# Mutating a minibinder against a bacterial tetratricopeptide repeat protein

The target was a bacterial tetratricopeptide repeat protein.

Target sequence: MKKILIPIFVAVLVAGCGGSDQAKNTTDKEFQGVRAEQDYVAKGMEYLAESDIPNAIHSFDMAIKQDPTDVENYIVLGQVYLRLQQYGRAGDTFQAATRVEPRNGELYYLVAMARGLEGEKDIAIESAQKSVELFMAQKDEERFKQSVALLKGLTDSQNAPEQEADAVSETASSMQKTVEEDVQNVP

Starting binder: MSEEERQRVIRRLVRRMRRFPRNEEGATRVYEEVIRENEEEMDEDDRRVLENVYLILLDLFLPFPQ

Structure prediction before any mutation:
């Protein structure tokens, strides 16, 4: 049950393309590498709370630049891009994080979500499979189930276009093999 | 509280919500702990900002764990 009754991002969907121009005036430089805890993430969250999307994105980008080894910074920015429906940028951001932590199943799950929403089904399926594999090896049952469900959803949309759902449904019922038997088969 | 103090609280909230809770109940518990730790220094504006940040973090982080 989600208690998020105030979809703050819905009111700020206007944060289309122009945001980057305004954010440049806050590039106080990373000259203060000594102040690694400059709280660029906190600043970004405050900007989000004020619906100032351009400055929020800039702040999160600065967080990544200040510490490119902390995947939490990529996850925050990528999730913001997802809510802005900028699926390509979200996928690029999450994918960059997989190069920082290549065995982090959550990152591949996020890549799969973003690429699936972007329409890159083959890449999405591949990333979801990797997420399933990593969570299975880590014995994370909850995340494993979530990754399998994602993979199943991606595979169903690839195999059975909506316009044929009824006819395919009857045939699929006779097979009854939409169960998650071998992570790859799905729905 | 000062802007710097508020940002430290926000960063703590981000880290705890990202790392610890896997569901809404856990996220709520983290939020309540952070609020209780700073309740005496918060004014109404601080509380409103932190509540909005919490709701954003729920939206950003909880969809993955459902």
């Amino acid at each position: 049950m989600k208690k998020i009754l105030i979809p703050i991002f819905v009111a700020v969907l206007v944060a289309g393309c122009g945001g980057s121009d305004q954010a440049k005036n806050t590039t106080d430089k990373e000259f203060q590498g000594v102040r690694a805890e400059q709280d660029y993430v906190a600043k970004g969250m405050e900007y989000l709370a004020e619906s100032d999307i351009p400055n929020a994105i800039h702040s999160f980008d600065m967080a990544i630049k200040q510490d490119p080894t902390d995947v939490e910074n990529y996850i925050v920015l990528g999730q913001v891009y997802l809510r802005l429906q900028q699926y390509g940028r979200a996928g690029d951001t999450f994918q960059a994080a997989t190069r920082v932590e290549p065995r982090n199943g959550e990152l591949y799950y996020l890549v799969a979500m973003a690429r699936g929403l972007e329409g890159e089904k083959d890449i999405a399926i591949e990333s979801a499979q990797k997420s399933v594999e990593l969570f299975m090896a880590q014995k994370d049952e909850e995340r494993f189930k979530q990754s399998v469900a994602l993979l199943k959803g991606l595979t169903d949309s690839q195999n059975a276009p909506e316009q044929e759902a009824d006819a395919v449904s009857e045939t699929a019922s006779s097979m009854q093999k939409t169960v998650e038997e071998d992570v790859q088969n799905v729905p | 509280m000062s802007e710097e103090e508020r940002q430290r609280v926000i960063r703590r909230l981000v880290r705890r919500m990202r790392r610890f809770p896997r569901n809404e109940e856990g996220a709520t518990r983290v939020y309540e702990e952070v609020i209780r730790e700073n309740e005496e220094e918060m004014d109404e504006d601080d509380r409103r900002v932190l509540e909005n940040v919490y709701l954003i973090l729920l939206d950003l982080f909880l969809p993955f764990p459902q």

All structures and binding outcomes here are computed predictions, and none was tested experimentally.

## Gln for Arg11, Trp for Asn52

The first candidate gave the binder glutamine in place of Arg11 and tryptophan in place of Asn52, which sharply reduced predicted binding. Arg11, in the first helix, had formed a salt bridge with the target's Asp39, which neutral glutamine only grazed. Trp52, in the third helix, lay against the target's Ala49 just as asparagine had. The lost charge pair was a plausible cause, though the bulky tryptophan could have contributed.

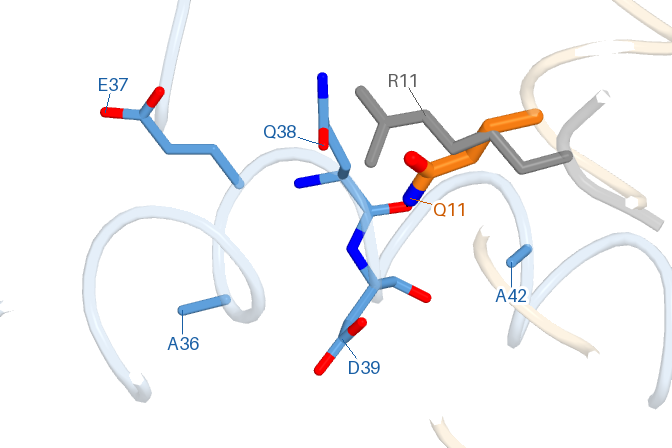
Glutamine replacing binder Arg11 near target Asp39 and Ala42, with the old side chain gray, the new one orange and target residues blue. Only one of the repeated predictions is pictured each time, with dashes for its possible hydrogen bonds; the description keeps to bonds found in a majority of the models.

## Arg for Val53, Ser for Pro65

With arginine in place of Val53 and serine in place of Pro65, predicted binding fell steeply, and the binder could not be placed reliably. Val53 had rested on the target's Met45, whereas Pro65, in the tail, had no lasting contact. A long, charged side chain probably suited that greasy spot poorly.

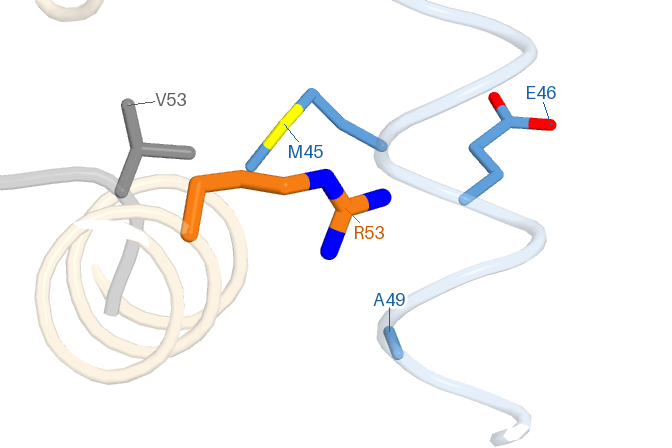
Arginine replacing binder Val53 near target Met45, Glu46 and Ala49.

## Trp for Glu24, Ile for Phe61, Asp for Pro63, His for Phe64

Given tryptophan in place of Glu24, isoleucine in place of Phe61, aspartate in place of Pro63 and histidine in place of Phe64, the binder was expected to bind much worse. Phe61 had packed against the target's Val76, a contact the smaller isoleucine did not keep. Positions 24 and 63 lost only glancing contacts, while His64 found the target's Met113. Losing the aromatic ring at 61 may have mattered most, but it was never tested alone.

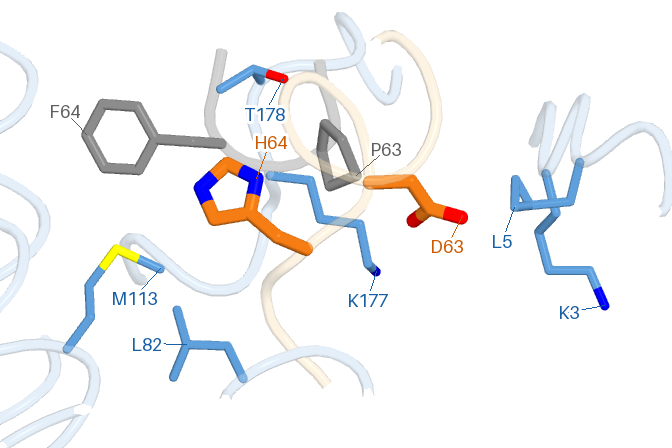
Histidine replacing binder Phe64 and aspartate replacing Pro63, with the old binder overlaid on the new pose and target Leu82 and Met113 among the residues drawn.

## Leu for Val53, Asp for Phe64

Leucine in place of Val53, together with aspartate in place of Phe64, reduced predicted binding. Leucine still touched the target's Met45, and position 64 had no stable partner before or after. The binder shifted, however, and its Gln7 lost a hydrogen bond to the target's Glu46. The mutated residues' own contacts did not explain the decline.

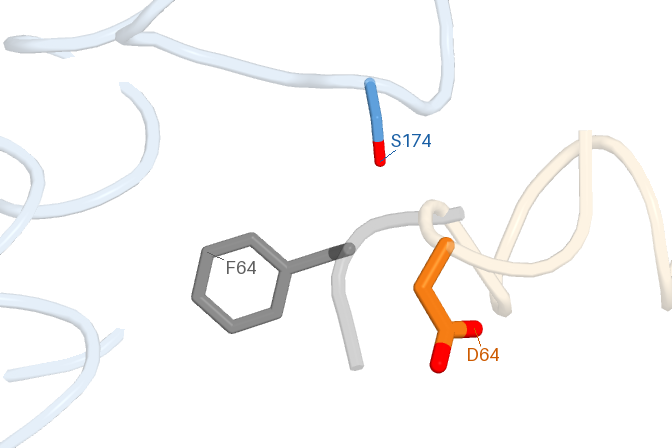
Aspartate replacing binder Phe64 near target Ser174, with the old binder overlaid on the new pose.

## Leu for Val14, Val for Ile56

With leucine in place of Val14 and valine in place of Ile56, predicted binding rose. The longer side chain at 14 traded the target's Val41 for Glu72 and Val76. The shorter one at 56 gave up the target's Phe9 but kept Met45, Leu48 and Ala49. As the binder resettled, its Arg11 gained packing on the target's Val41 and a salt bridge to Glu72. The pair may have seated the helices better, and this candidate became the running best.

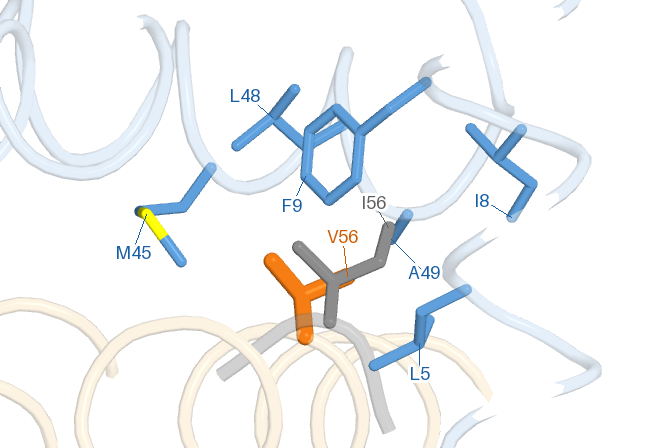
Valine replacing binder Ile56 beside target Phe9, Met45, Leu48 and Ala49.

## His for Asp59, Gln for Leu62

Given histidine in place of Asp59 and glutamine in place of Leu62, the binder was expected to bind about as well as before. Histidine lost aspartate's salt bridge to the target's Arg83 but kept a backbone hydrogen bond to it. Gln62 added another, and the binder's Phe64 settled on the target's Arg83 and Leu117. These gains may have offset the missing charge pair, and neither mutation was kept.

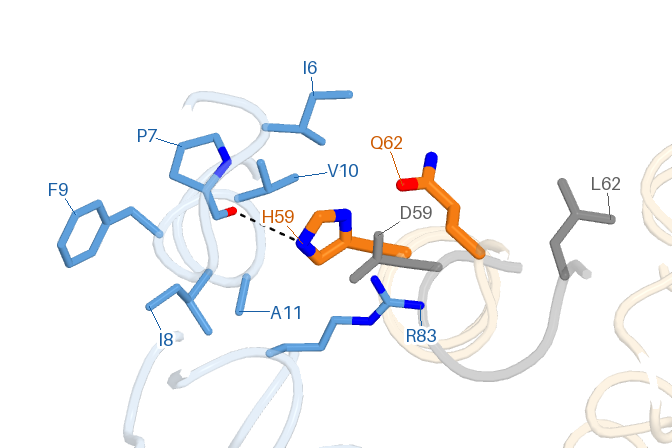
Histidine replacing binder Asp59 and glutamine replacing Leu62, near target Phe9 and Arg83.

## Leu for Gln7, Met for Val53, Gln for Leu60, Thr for Phe64

The next candidate had leucine in place of Gln7, methionine in place of Val53, glutamine in place of Leu60 and threonine in place of Phe64. Predicted binding dropped sharply, leaving no dependable pose. All four original residues had touched the target, with Leu60 nestled among its Phe9, Met45, Gln79 and Val80. A polar amide in that largely hydrophobic patch was one likely culprit.

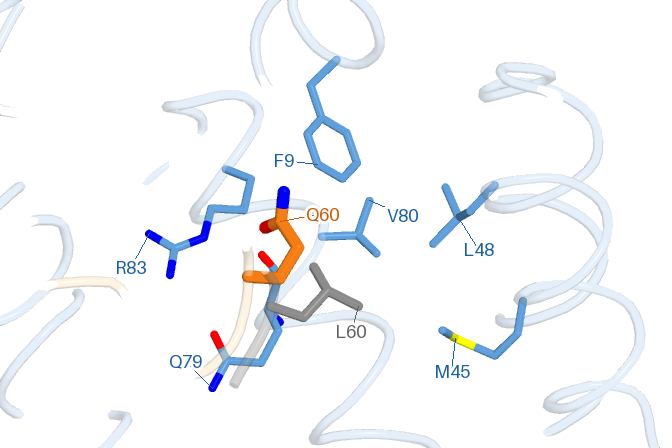
Glutamine replacing binder Leu60, overlaid on the earlier pose among target Phe9, Met45, Gln79 and Val80.

## Ile for Leu14, Met for Leu60

With isoleucine in place of Leu14 and methionine in place of Leu60, predicted binding fell. Ile14 exchanged the target's Val76 for Met45. Met60 picked up Val76 and a backbone hydrogen bond to Arg83, but let go of Phe9, Met45 and Val80. Both mutations preserved hydrophobic character, so shape seemed to matter too.

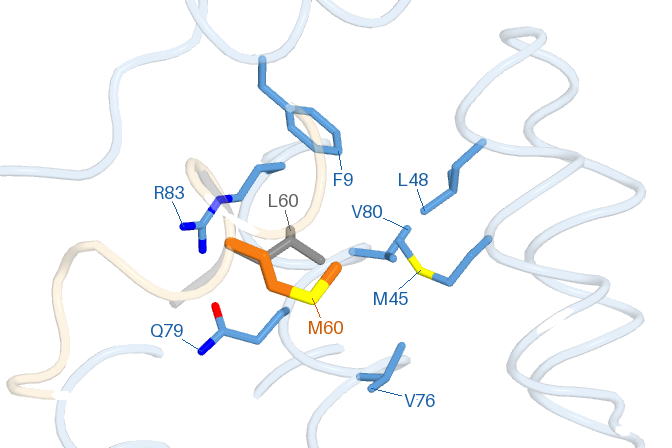
Methionine replacing binder Leu60 near target Met45, Val76, Gln79, Val80 and Arg83.

## Glu for Arg18, Tyr for Phe20

Given glutamate in place of Arg18 and tyrosine in place of Phe20, the binder was expected to bind far worse. Arg18 had lain against the target's Ile75 and formed salt bridges with Glu72 and Glu106. Glutamate lost these and put a negative charge beside Glu72, which also parted from the binder's Arg11 and Leu14. Position 20 stayed off the interface, making the charge reversal the likelier cause.

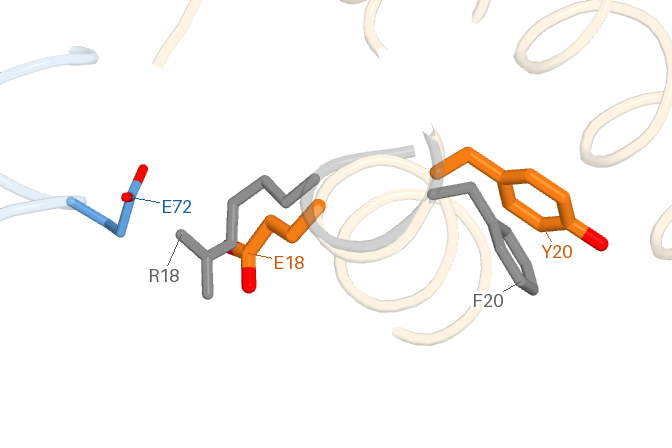
Glutamate replacing binder Arg18 and tyrosine replacing Phe20, with target Glu72 drawn and the old binder overlaid on the new pose.

## Arg for Thr28, Asn for Pro65

Arginine in place of Thr28 and asparagine in place of Pro65 improved predicted binding. Neither position, one in the second helix and one in the tail, held a steady contact before or after, and the binder's Leu60 even slipped off the target's Gln79. The contacts left this gain unexplained. Both mutations joined the running best.

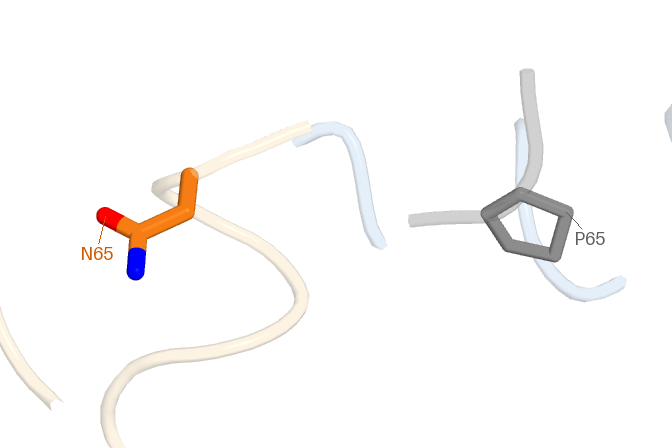
Asparagine replacing binder Pro65, with the old binder overlaid on the new pose and no target residue close enough to draw.

## His for Gln7, Gly for Pro63

With histidine in place of Gln7 and glycine in place of Pro63, predicted binding stayed level. Gln7 had hydrogen-bonded to the target's Gln38 and the backbone of Asp39. Histidine bonded to Glu46 instead and added packing on Lys43, apparently an even trade. Position 63 merely brushed the target's Arg83 either way, and the running best stood.

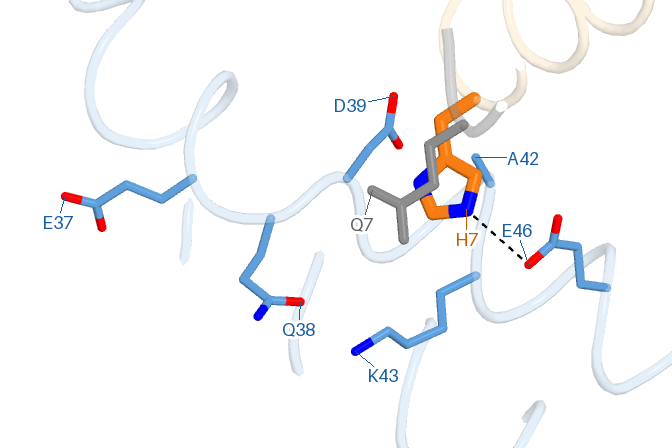
Histidine replacing binder Gln7 near target Gln38, Asp39, Lys43 and Glu46.

## Val for Leu14, Lys for Arg47, Gly for Pro63, Ile for Phe64

Given valine in place of Leu14, lysine in place of Arg47, glycine in place of Pro63 and isoleucine in place of Phe64, the binder was expected to bind better. It adopted a different pose, with the restored Val14 on the target's Val41 and Met45 rather than Glu72 and Val76. The other three new residues had no lasting contacts, so the target's Met113 lost its partner at 64. No single mutation could be credited, and all four were carried forward.

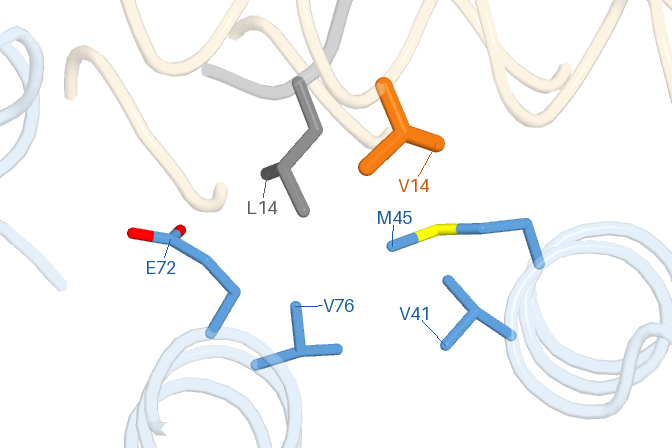
Valine replacing binder Leu14 among target Val41, Met45, Glu72 and Val76.

## His for Gln7, Arg for Glu51

Histidine in place of Gln7, now with arginine in place of Glu51, did essentially nothing to predicted binding. Where glutamine had touched only the target's Ala42, histidine also reached Asp39 and Lys43 and hydrogen-bonded to Glu46. Position 51 stayed clear of the target. The extra contacts brought no evident benefit, and neither mutation was retained.

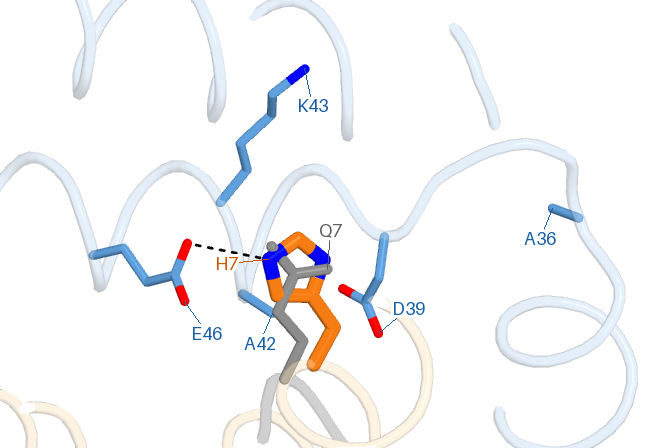
Histidine replacing binder Gln7 near target Asp39, Ala42, Lys43 and Glu46.

## Thr for Asn23, Ala for Glu24

With threonine in place of Asn23 and alanine in place of Glu24, predicted binding fell. Neither position engaged the target steadily, and the binder's Arg11 actually gained a salt bridge to the target's Asp70. Contacts offered no explanation, though altering the start of the second helix might have disturbed the binder's fold.

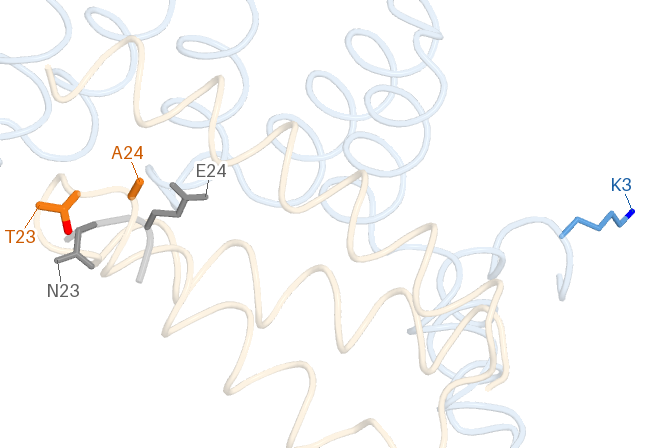
Threonine replacing binder Asn23 and alanine replacing Glu24, near target Lys3.

## Asn for Leu60, Glu for Leu62

Given asparagine in place of Leu60 and glutamate in place of Leu62, the binder was expected to bind much worse. Asparagine kept the target's Gln79 but lost Met45 and Val80, and the binder's Asp59 stopped packing on the target's Arg83. Position 62 had no steady contact in either form. A short, polar side chain probably could not replace leucine's hydrophobic packing.

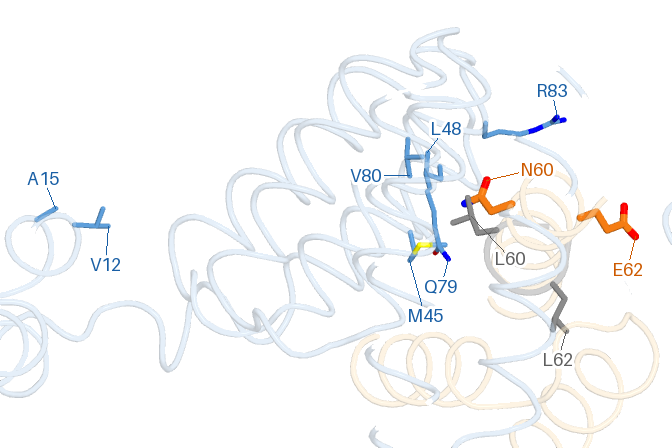
Asparagine replacing binder Leu60 and glutamate replacing Leu62, near target Met45, Gln79, Val80 and Arg83.

## Phe for Leu60, Leu for Asn65

Phenylalanine in place of Leu60, with leucine in place of Asn65, reduced predicted binding. The ring kept leucine's partners and added the target's Leu48, Val76 and Arg83, while Leu65 reached the target's Arg143 and Gln146. Yet the binder moved, and its Asp59 lost its packing against Arg83. The ring may have been too bulky to sit comfortably despite touching more of the target.

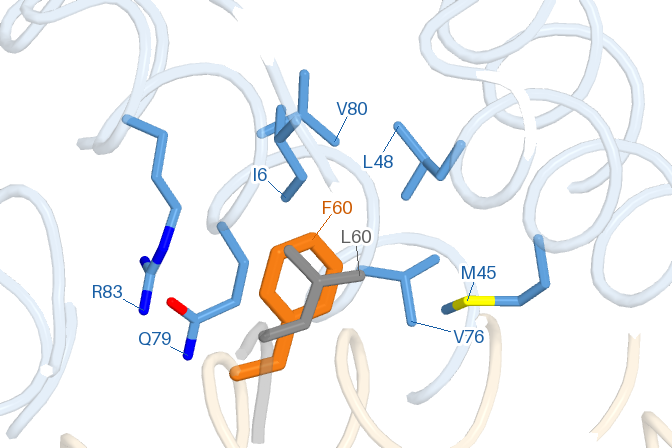
Phenylalanine replacing binder Leu60 among target Met45, Leu48, Val76, Gln79, Val80 and Arg83.

## Phe for Leu60, Tyr for Ile64

With phenylalanine in place of Leu60 and tyrosine in place of Ile64, predicted binding fell steeply. This time the ring gained the target's Leu48 and Arg83 but lost Met45. Tyr64 met the target's Met113, while the binder's Arg22 lost its salt bridge to the target's Glu142. A poorly fitting ring at 60 was again plausible, although the larger drop suggested that the accompanying mutation mattered too.

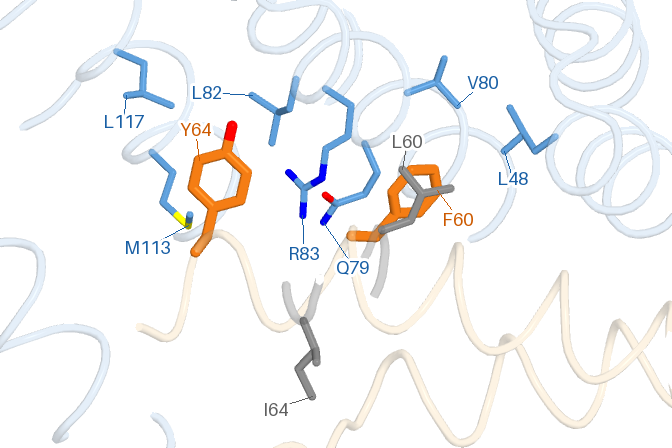
Phenylalanine replacing binder Leu60 and tyrosine replacing Ile64, near target Leu48, Gln79, Val80, Arg83 and Met113.

## What the predictions favor

The best design overall was the candidate that restored Val14. It differed from the start by Arg28, Lys47, Val56, Gly63, Ile64 and Asn65, and was predicted to bind far better, with a confidently modelled interface.

Final binder: MSEEERQRVIRRLVRRMRRFPRNEEGARRVYEEVIRENEEEMDEDDKRVLENVYLVLLDLFLGINQ

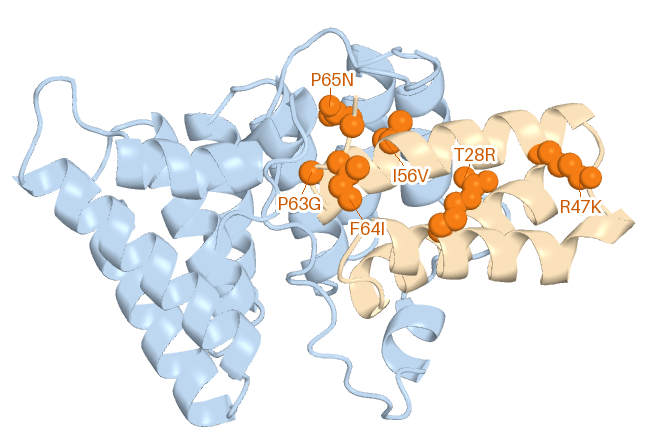
The final complex, with the target pale blue, the binder pale orange and side chains that differ from the start shown as orange spheres.

The predictions favor a hydrophobic center of well-fitted side chains. The binder's Val14, Val53, Leu57 and Leu60 gathered around the target's Met45, with Ile10 on Ala42, Val56 on Leu48 and Ala49, and Phe61 on Val76. Every candidate that replaced Leu60 or Val53 fared worse, though each carried other mutations. Valine and leucine both appeared in improved designs at position 14.

Around that center, the predictions favor complementary charges. The binder's Arg6 paired with the target's Glu46, Arg11 with Asp39, Arg18 with Glu72 and Glu106, and Arg22 with Glu142. The binder's Asp59 paired with the target's Arg83, but seemed more replaceable, as did Gln7.

The changes to avoid, on this computed evidence, are polar or aromatic residues at binder position 60, larger residues at 53, loss of the ring at 61 and loss of positive charge at 11 or 18. Additional contacts did not reliably improve predicted binding, and positions off the interface were not necessarily free to change.